Tuning a helical minibinder against a stress-response A/B barrel protein

A proline in a surface loop stands beside a helical patch on the target, a bacterial stress-response A/B barrel domain-containing protein. A 68-residue minibinder lays two helices across this site. The structures and binding outcomes described here all come from a predictive model, and none has been measured.

Target sequence: MIRHIVFWKLKSEAEGATAKENGQKMVDAFHALAGKIPGLLSIESGLNFNKAELGNGDVEYDIALDTTFHTKAALDVYQNHPEHLAIVSFVKKVVTERRAVDFEF

Starting binder: QSQEELNRQDEEYIAALSRAIDDHEERRRAAAGRGDEEEAAEDAEIVRNLRELRAETEERLRRRRAAQ

Modelled complex:
């Protein structure tokens, strides 16, 4: 099985909204993919509850995504899926940093 | 955004769908060989849905190219 984990830092403000508002839009958009992409087994996203102020430039990340797949090819389907590409387009407008780890388990 | 970029995105998506179809068909056959009917049924449903997405994407690509 494959796990794809991503962390982001948010801009303090972007697209007419705060980091908290944009982070919640990302979480909601990722959760909406559940059951829509064949081979996507699980998808969970959330805001860092240990940060009082999101998008403040601190070393801690503001938002995370945790996804699982049966195979590397299923991960590629997810990454190239039109609904995922639409989320990525928004993400690029509202984040300052992205880190990711993909691994087998 | 450009028609060429959209065509390239669709080509990459079709390639990814084809690889995932092959992988899940292999998983389905292996599960059936072990008598794991639940896993075999899960993989069969995934393959069916992947094939539908591939057919839709192929049709979209054909129509876009025909309009150029």

The proline is target P38, and it faces the binder's second helix. The binder's first helix runs along the target from H70 to P82.

Step 1. R27F replaces a first-helix arginine that lies against target H70 and hydrogen bonds to it. Compared with the starting design, the binder carrying R27F shows a large loss of predicted affinity. The model finds no reliable bound arrangement, perhaps because a rigid, nonpolar ring suits this polar loop poorly. R27 stays.

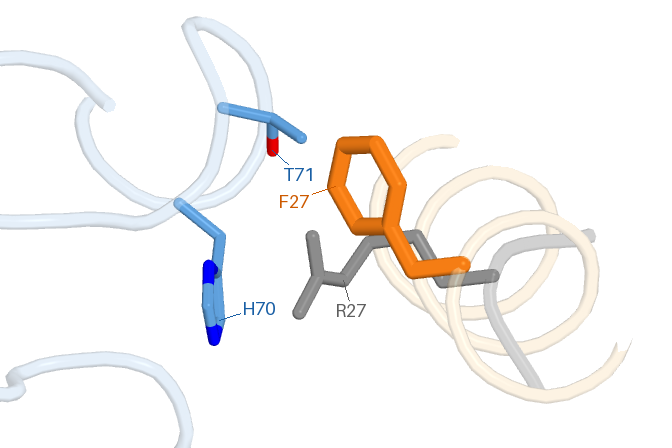
R27F beside target H70 and T71, with the old side chain in gray, the new one in orange and target residues in blue. Here and below, any dashes link polar atoms that lie close in one sampled model; the text counts only contacts that most of the models share.

Step 2. Y13R changes the first-helix tyrosine that rests on target N80, H81 and P82. The mutation is predicted to weaken binding greatly. The binder has no convincing placement, which suggests that a flexible, charged chain cannot stand in for the broad tyrosine ring. Y13 is kept.

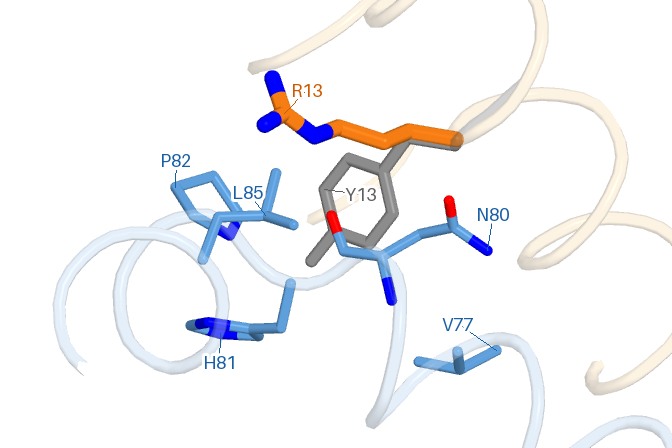
Y13R overlaid on the earlier pose, near target N80, H81 and P82.

Step 3. L53I and R60Y alter the second helix, where L53 contacts target P38 and R60 grazes target P82. Under this pair, modelled affinity falls steeply, and both are dropped. No dependable complex emerges. Isoleucine branches close to the backbone and may fit the helix less well, but either mutation could be responsible.

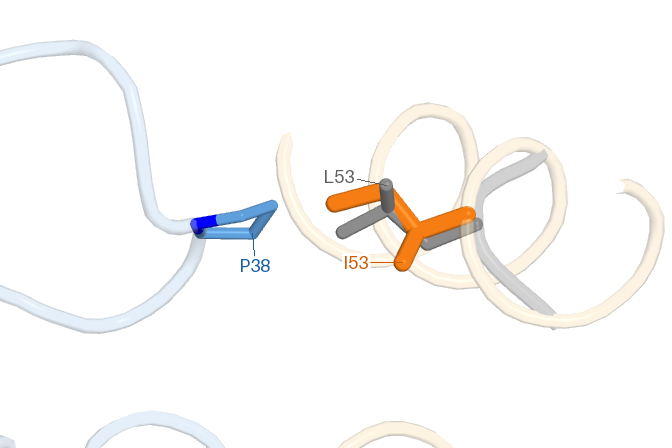
L53I overlaid on the earlier pose, beside target P38.

Step 4. Y13F removes only the hydroxyl from the binder ring lying on target N80, H81 and P82. What this does to predicted binding is weaken it sharply, so tyrosine stays. The model cannot place the variant reliably. The hydroxyl appears to matter, although it makes no identified hydrogen bond to the target that would explain why.

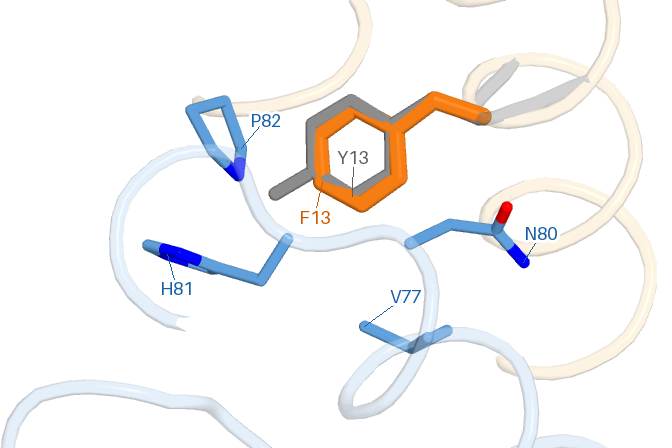
Y13F overlaid on the earlier pose, near target V77, N80, H81 and P82.

Step 5. L50Y puts a tyrosine in place of the second-helix leucine touching target P38 and V77. Against the best design so far, this binder shows a gain in predicted affinity. Y50 keeps both contacts and adds a hydrogen bond to the backbone of P38, while binder I46 loses its contact with that proline. Tyrosine probably suits the spot because its ring covers nonpolar side chains while its hydroxyl reaches an available backbone oxygen. L50Y is carried forward.

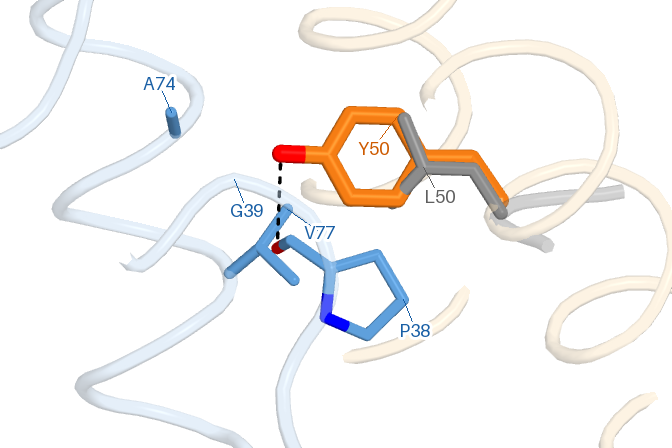
L50Y with target P38, G39, A74 and V77.

Step 6. Y13F is now made in the binder containing Y50, again changing the ring against target N80, H81 and P82. The mutation greatly weakens computed binding and is set aside. Again there is no trustworthy complex, so the added bond on the second helix apparently cannot compensate.

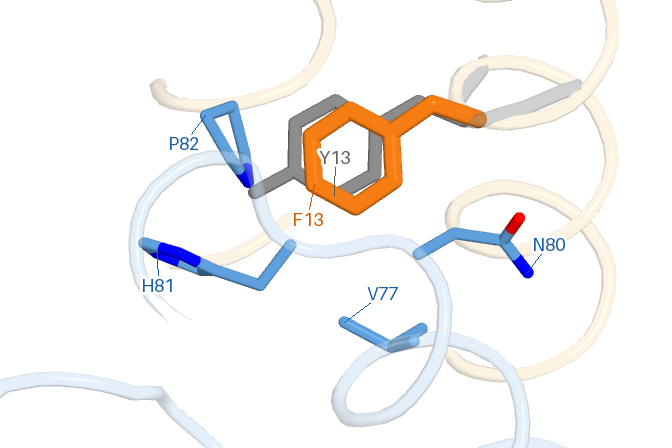
Y13F superimposed on the earlier pose, with target V77, N80, H81 and P82.

Step 7. Y13S trades the same tyrosine, with its contacts to target N80, H81 and P82, for a small side chain that still carries a hydroxyl. Under Y13S, predicted affinity moves far downward, and Y13 remains. The binder's position becomes uncertain. Serine is probably too short to cover the patch or to put its hydroxyl where tyrosine does.

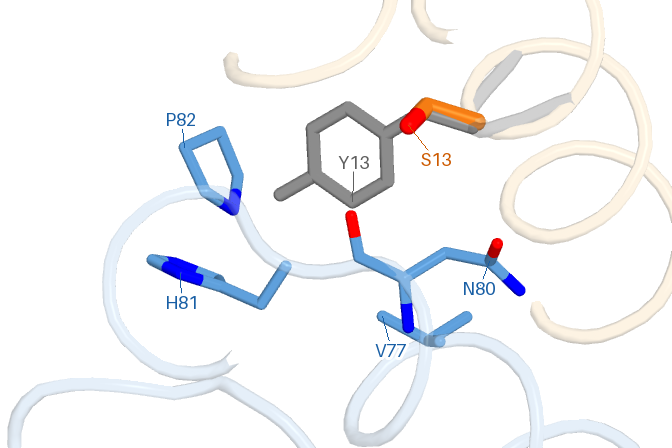
Y13S overlaid on the earlier pose, near target N80, H81 and P82.

Step 8. D23Y and E42I remove two acidic binder residues: first-helix D23 brushes target T71 and A73, and second-helix E42 touches and hydrogen bonds to target H70. Their expected effect is to weaken binding severely, and neither is kept. No clear binding mode results. Losing polar groups beside a polar loop is a plausible cause, though the two effects cannot be separated.

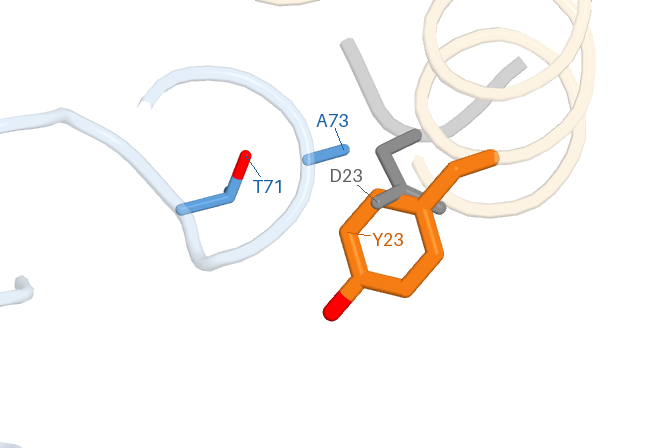
D23Y beside target T71 and A73.

Step 9. R60P places proline in the second helix, at a residue that only skims target P82. Relative to the best design so far, the variant shows a large loss of computed affinity and is discarded. The model settles on no firm placement. With so little contact to lose, the likely cause is proline disrupting the helix backbone.

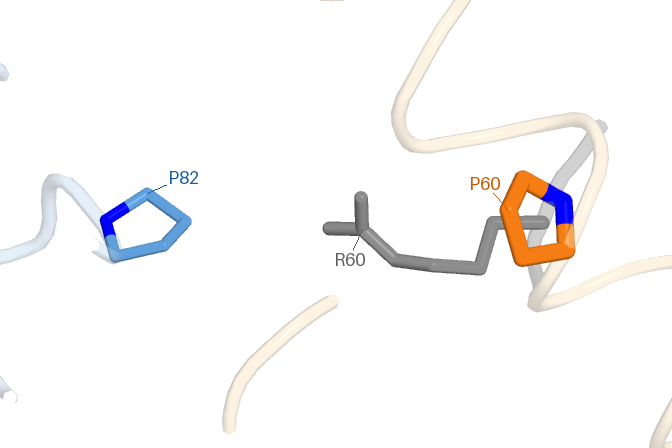
R60P overlaid on the earlier pose, near target P82.

Step 10. R27P puts proline in the first helix, replacing the arginine that hydrogen bonds to target H70. It is predicted to weaken binding drastically, so R27 is retained. No credible complex forms in the model. Like phenylalanine, proline removes a long polar side chain, and it may also distort the helix.

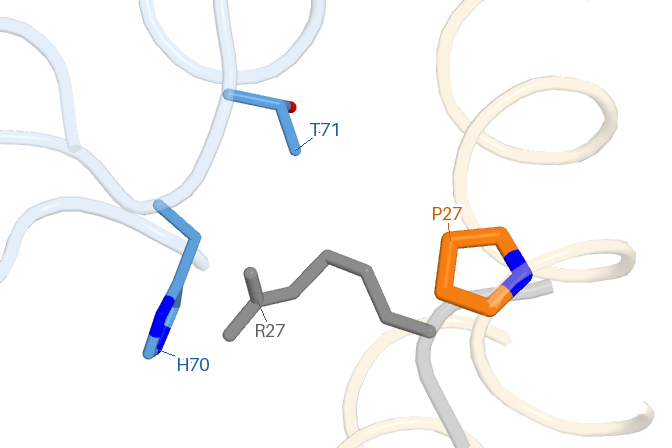
R27P beside target H70 and T71.

Step 11. A20Y enlarges a first-helix alanine sitting against target A73, while E42Q neutralizes the binder glutamate bonded to target H70. Under these mutations, modelled affinity drops a long way, and both are rejected. The bound arrangement is unresolved. Tyrosine may crowd the target helix, but the lost charge could also contribute.

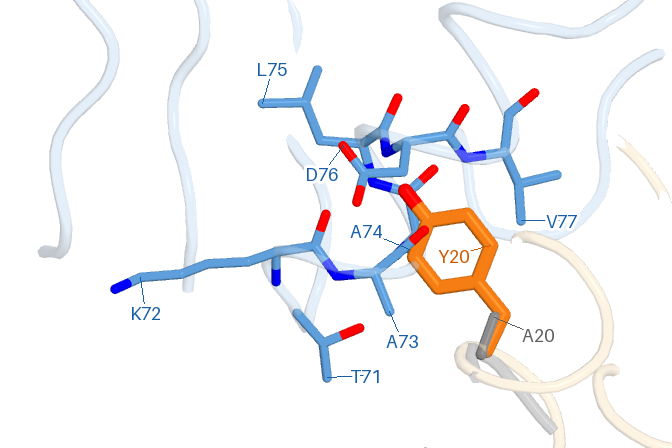
A20Y overlaid on the earlier pose, along target T71 through V77.

Step 12. L53M exchanges the second-helix leucine on target P38 for methionine. What L53M does to predicted binding is strengthen it. M53 touches the same proline, so no new partner explains the gain. Its flexible, unbranched chain may simply settle more closely around the ring. The best design so far now carries L50Y and L53M.

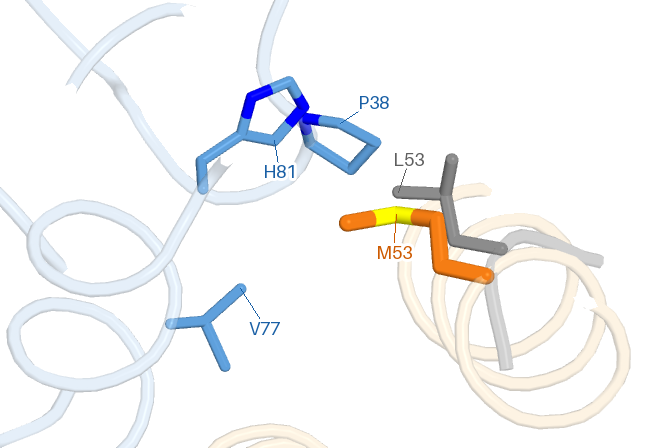
L53M with target P38, V77 and H81.

Step 13. R19N replaces the first-helix arginine that forms a salt bridge with target D76. Compared with the best design so far, this binder shows a steep loss of predicted affinity, and R19 stays. The variant cannot be positioned with confidence, probably because short, neutral asparagine cannot reproduce the charge pairing.

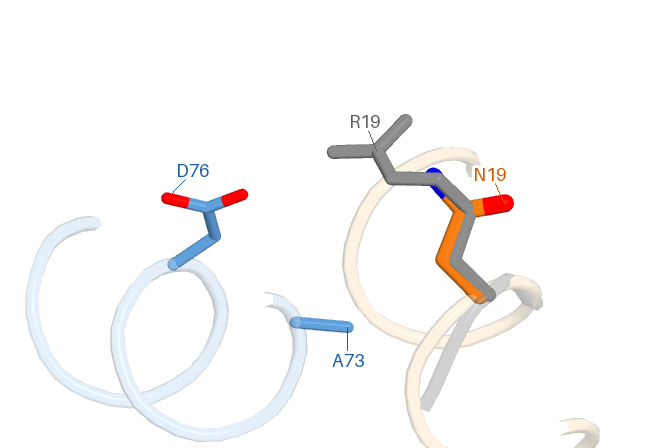
R19N overlaid on the earlier pose, near target A73 and D76.

Step 14. I46H and M53N make the second helix more polar, where I46 lightly touches target G39 and H70 and M53 lies on target P38. Together they greatly weaken modelled binding, and neither is adopted. No reliable complex is found. The target loop may need nonpolar partners, although neither mutation is tested alone.

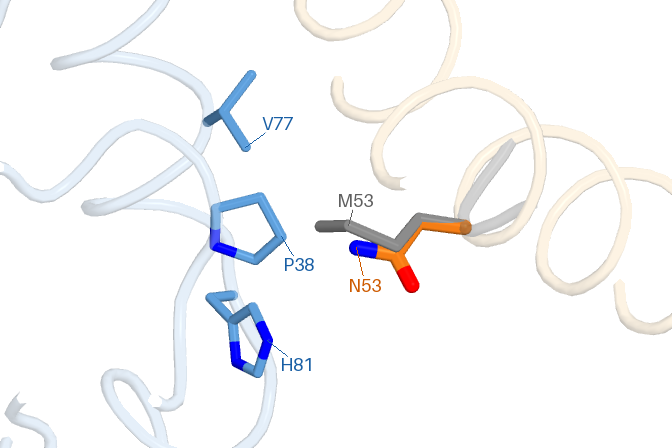
M53N overlaid on the earlier pose, near target P38, V77 and H81.

Step 15. E12R reverses the charge of a first-helix residue in marginal contact with target N80. Under E12R, predicted affinity moves strongly upward. R12 still only grazes N80, so direct contacts do not explain the result. Longer-range electrostatics, or less repulsion within this acidic stretch of the binder, might be involved. E12R joins the retained mutations.

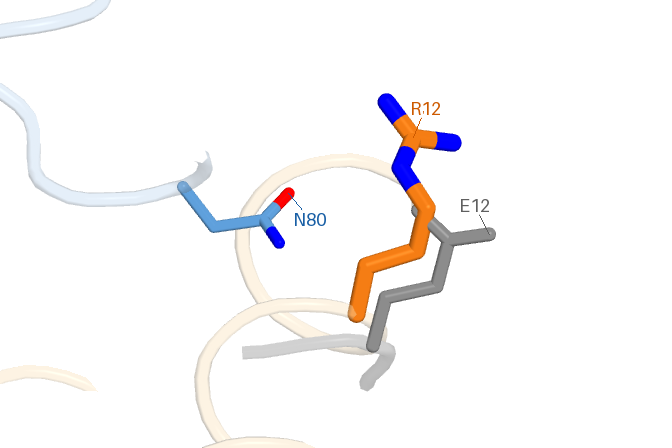
E12R beside target N80.

Step 16. A20V adds two methyl groups to the binder alanine facing target A73. Its computed effect is to weaken binding heavily, so A20 is kept. The model offers no dependable placement. Taken with the earlier variant containing A20Y, this suggests that the helices approach too closely here for a larger side chain.

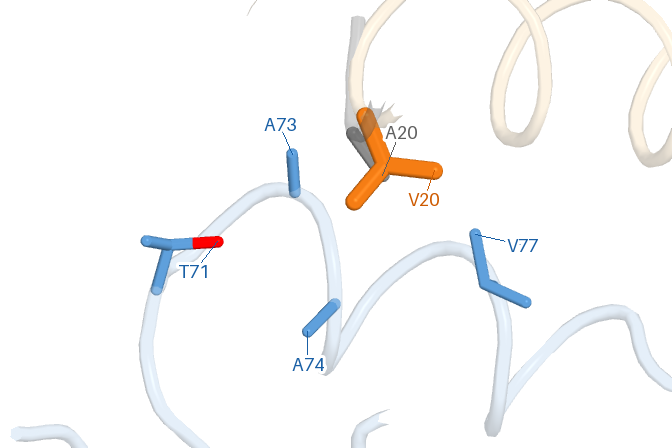
A20V with target T71, A73, A74 and V77.

Step 17. D23E lengthens the binder aspartate that now touches and hydrogen bonds to target T71, and I46L reshapes the isoleucine that just reaches target H70. Against the best design so far, the binder carrying both shows a gain in predicted affinity. E23 rests on T71 and A73 without that hydrogen bond, and L46 lies against target P38 and G39. Binder H24 gains contact and a hydrogen bond with T71, while binder R27 gains contact with T71 and loses its bond to H70. A closer fit over both loops may explain the gain, which cannot be assigned to either mutation alone. Both are carried forward.

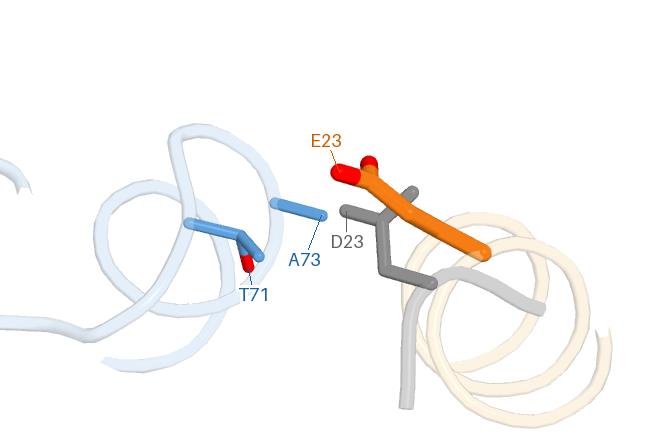
D23E beside target T71 and A73.

Step 18. Y13F is paired with A16H on the first helix, where Y13 covers target N80, H81 and P82 and A16 meets target D76 and V77. The pair weakens predicted binding and is not kept. F13 holds the ring's contacts and adds V77, while H16 keeps D76, leaves V77, and touches and hydrogen bonds to N80. That bond may help preserve a defined complex, which Y13F alone lacks, but the rest of the binder has also changed since those steps. New contacts do not guarantee a better design.

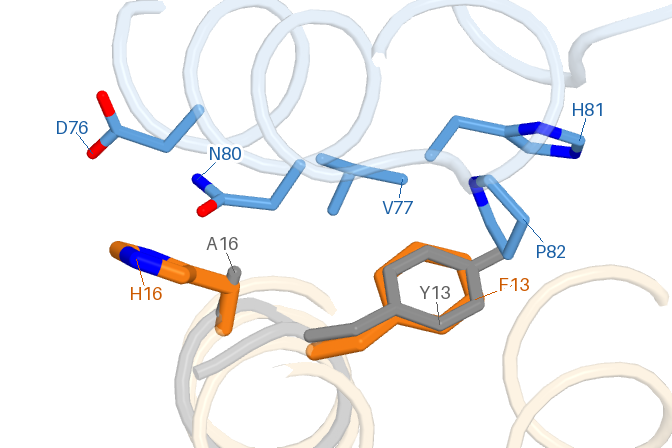
Y13F and A16H with target D76, V77, N80, H81 and P82.

Step 19. A16Q puts a longer polar chain in place of the binder alanine against target D76 and V77. Under A16Q, expected affinity falls sharply, and A16 stays. No well-defined complex remains. Glutamine may fit poorly against V77, though size alone is an incomplete explanation, since histidine is accommodated in the previous step.

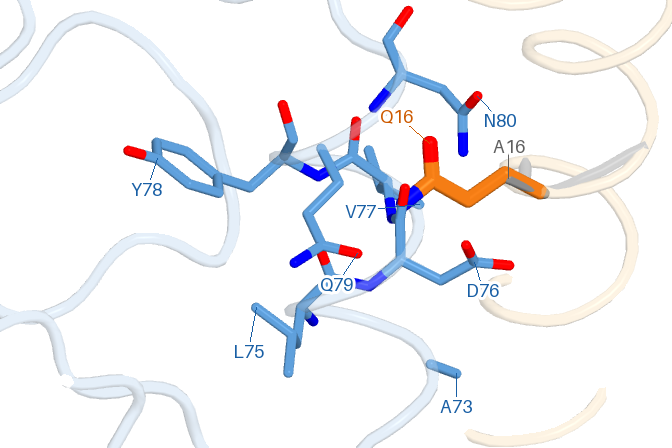
A16Q overlaid on the earlier pose, near target A73, D76, V77 and N80.

The best design overall carries E12R, D23E, I46L, L50Y and L53M. It is predicted to bind far better than the starting design, and its interface is modelled with confidence.

Final binder: QSQEELNRQDERYIAALSRAIDEHEERRRAAAGRGDEEEAAEDAELVRNYREMRAETEERLRRRRAAQ

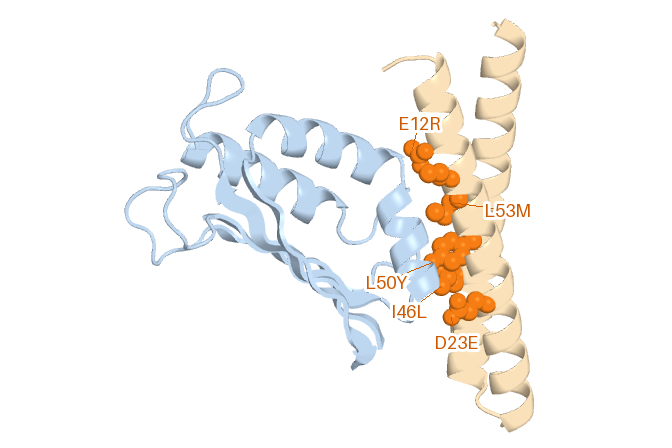
The final complex, with the target in pale blue, the binder in pale orange and side chains that differ from the start as orange spheres.

Around target P38, the predictions favor largely nonpolar cover from the binder's second helix: flexible methionine at 53, and tyrosine at 50 to span target P38 and V77 while bonding to the loop backbone. Leucine at 46 extends this cover, though it is supported only together with glutamate at 23.

On the first helix, they favor tyrosine at 13 against target N80, H81 and P82, arginine at 19 to pair with target D76, and alanines at 16 and 20 against the target helix. Polar binder residues E23, H24 and R27 gather around target T71, and arginine is preferred to glutamate at 12 despite minimal contact. The predictions argue against replacing Y13 even with phenylalanine, enlarging the alanines, giving up R19 or R27, or putting proline in either helix. With less certainty, they also disfavor making positions 46 and 53 polar.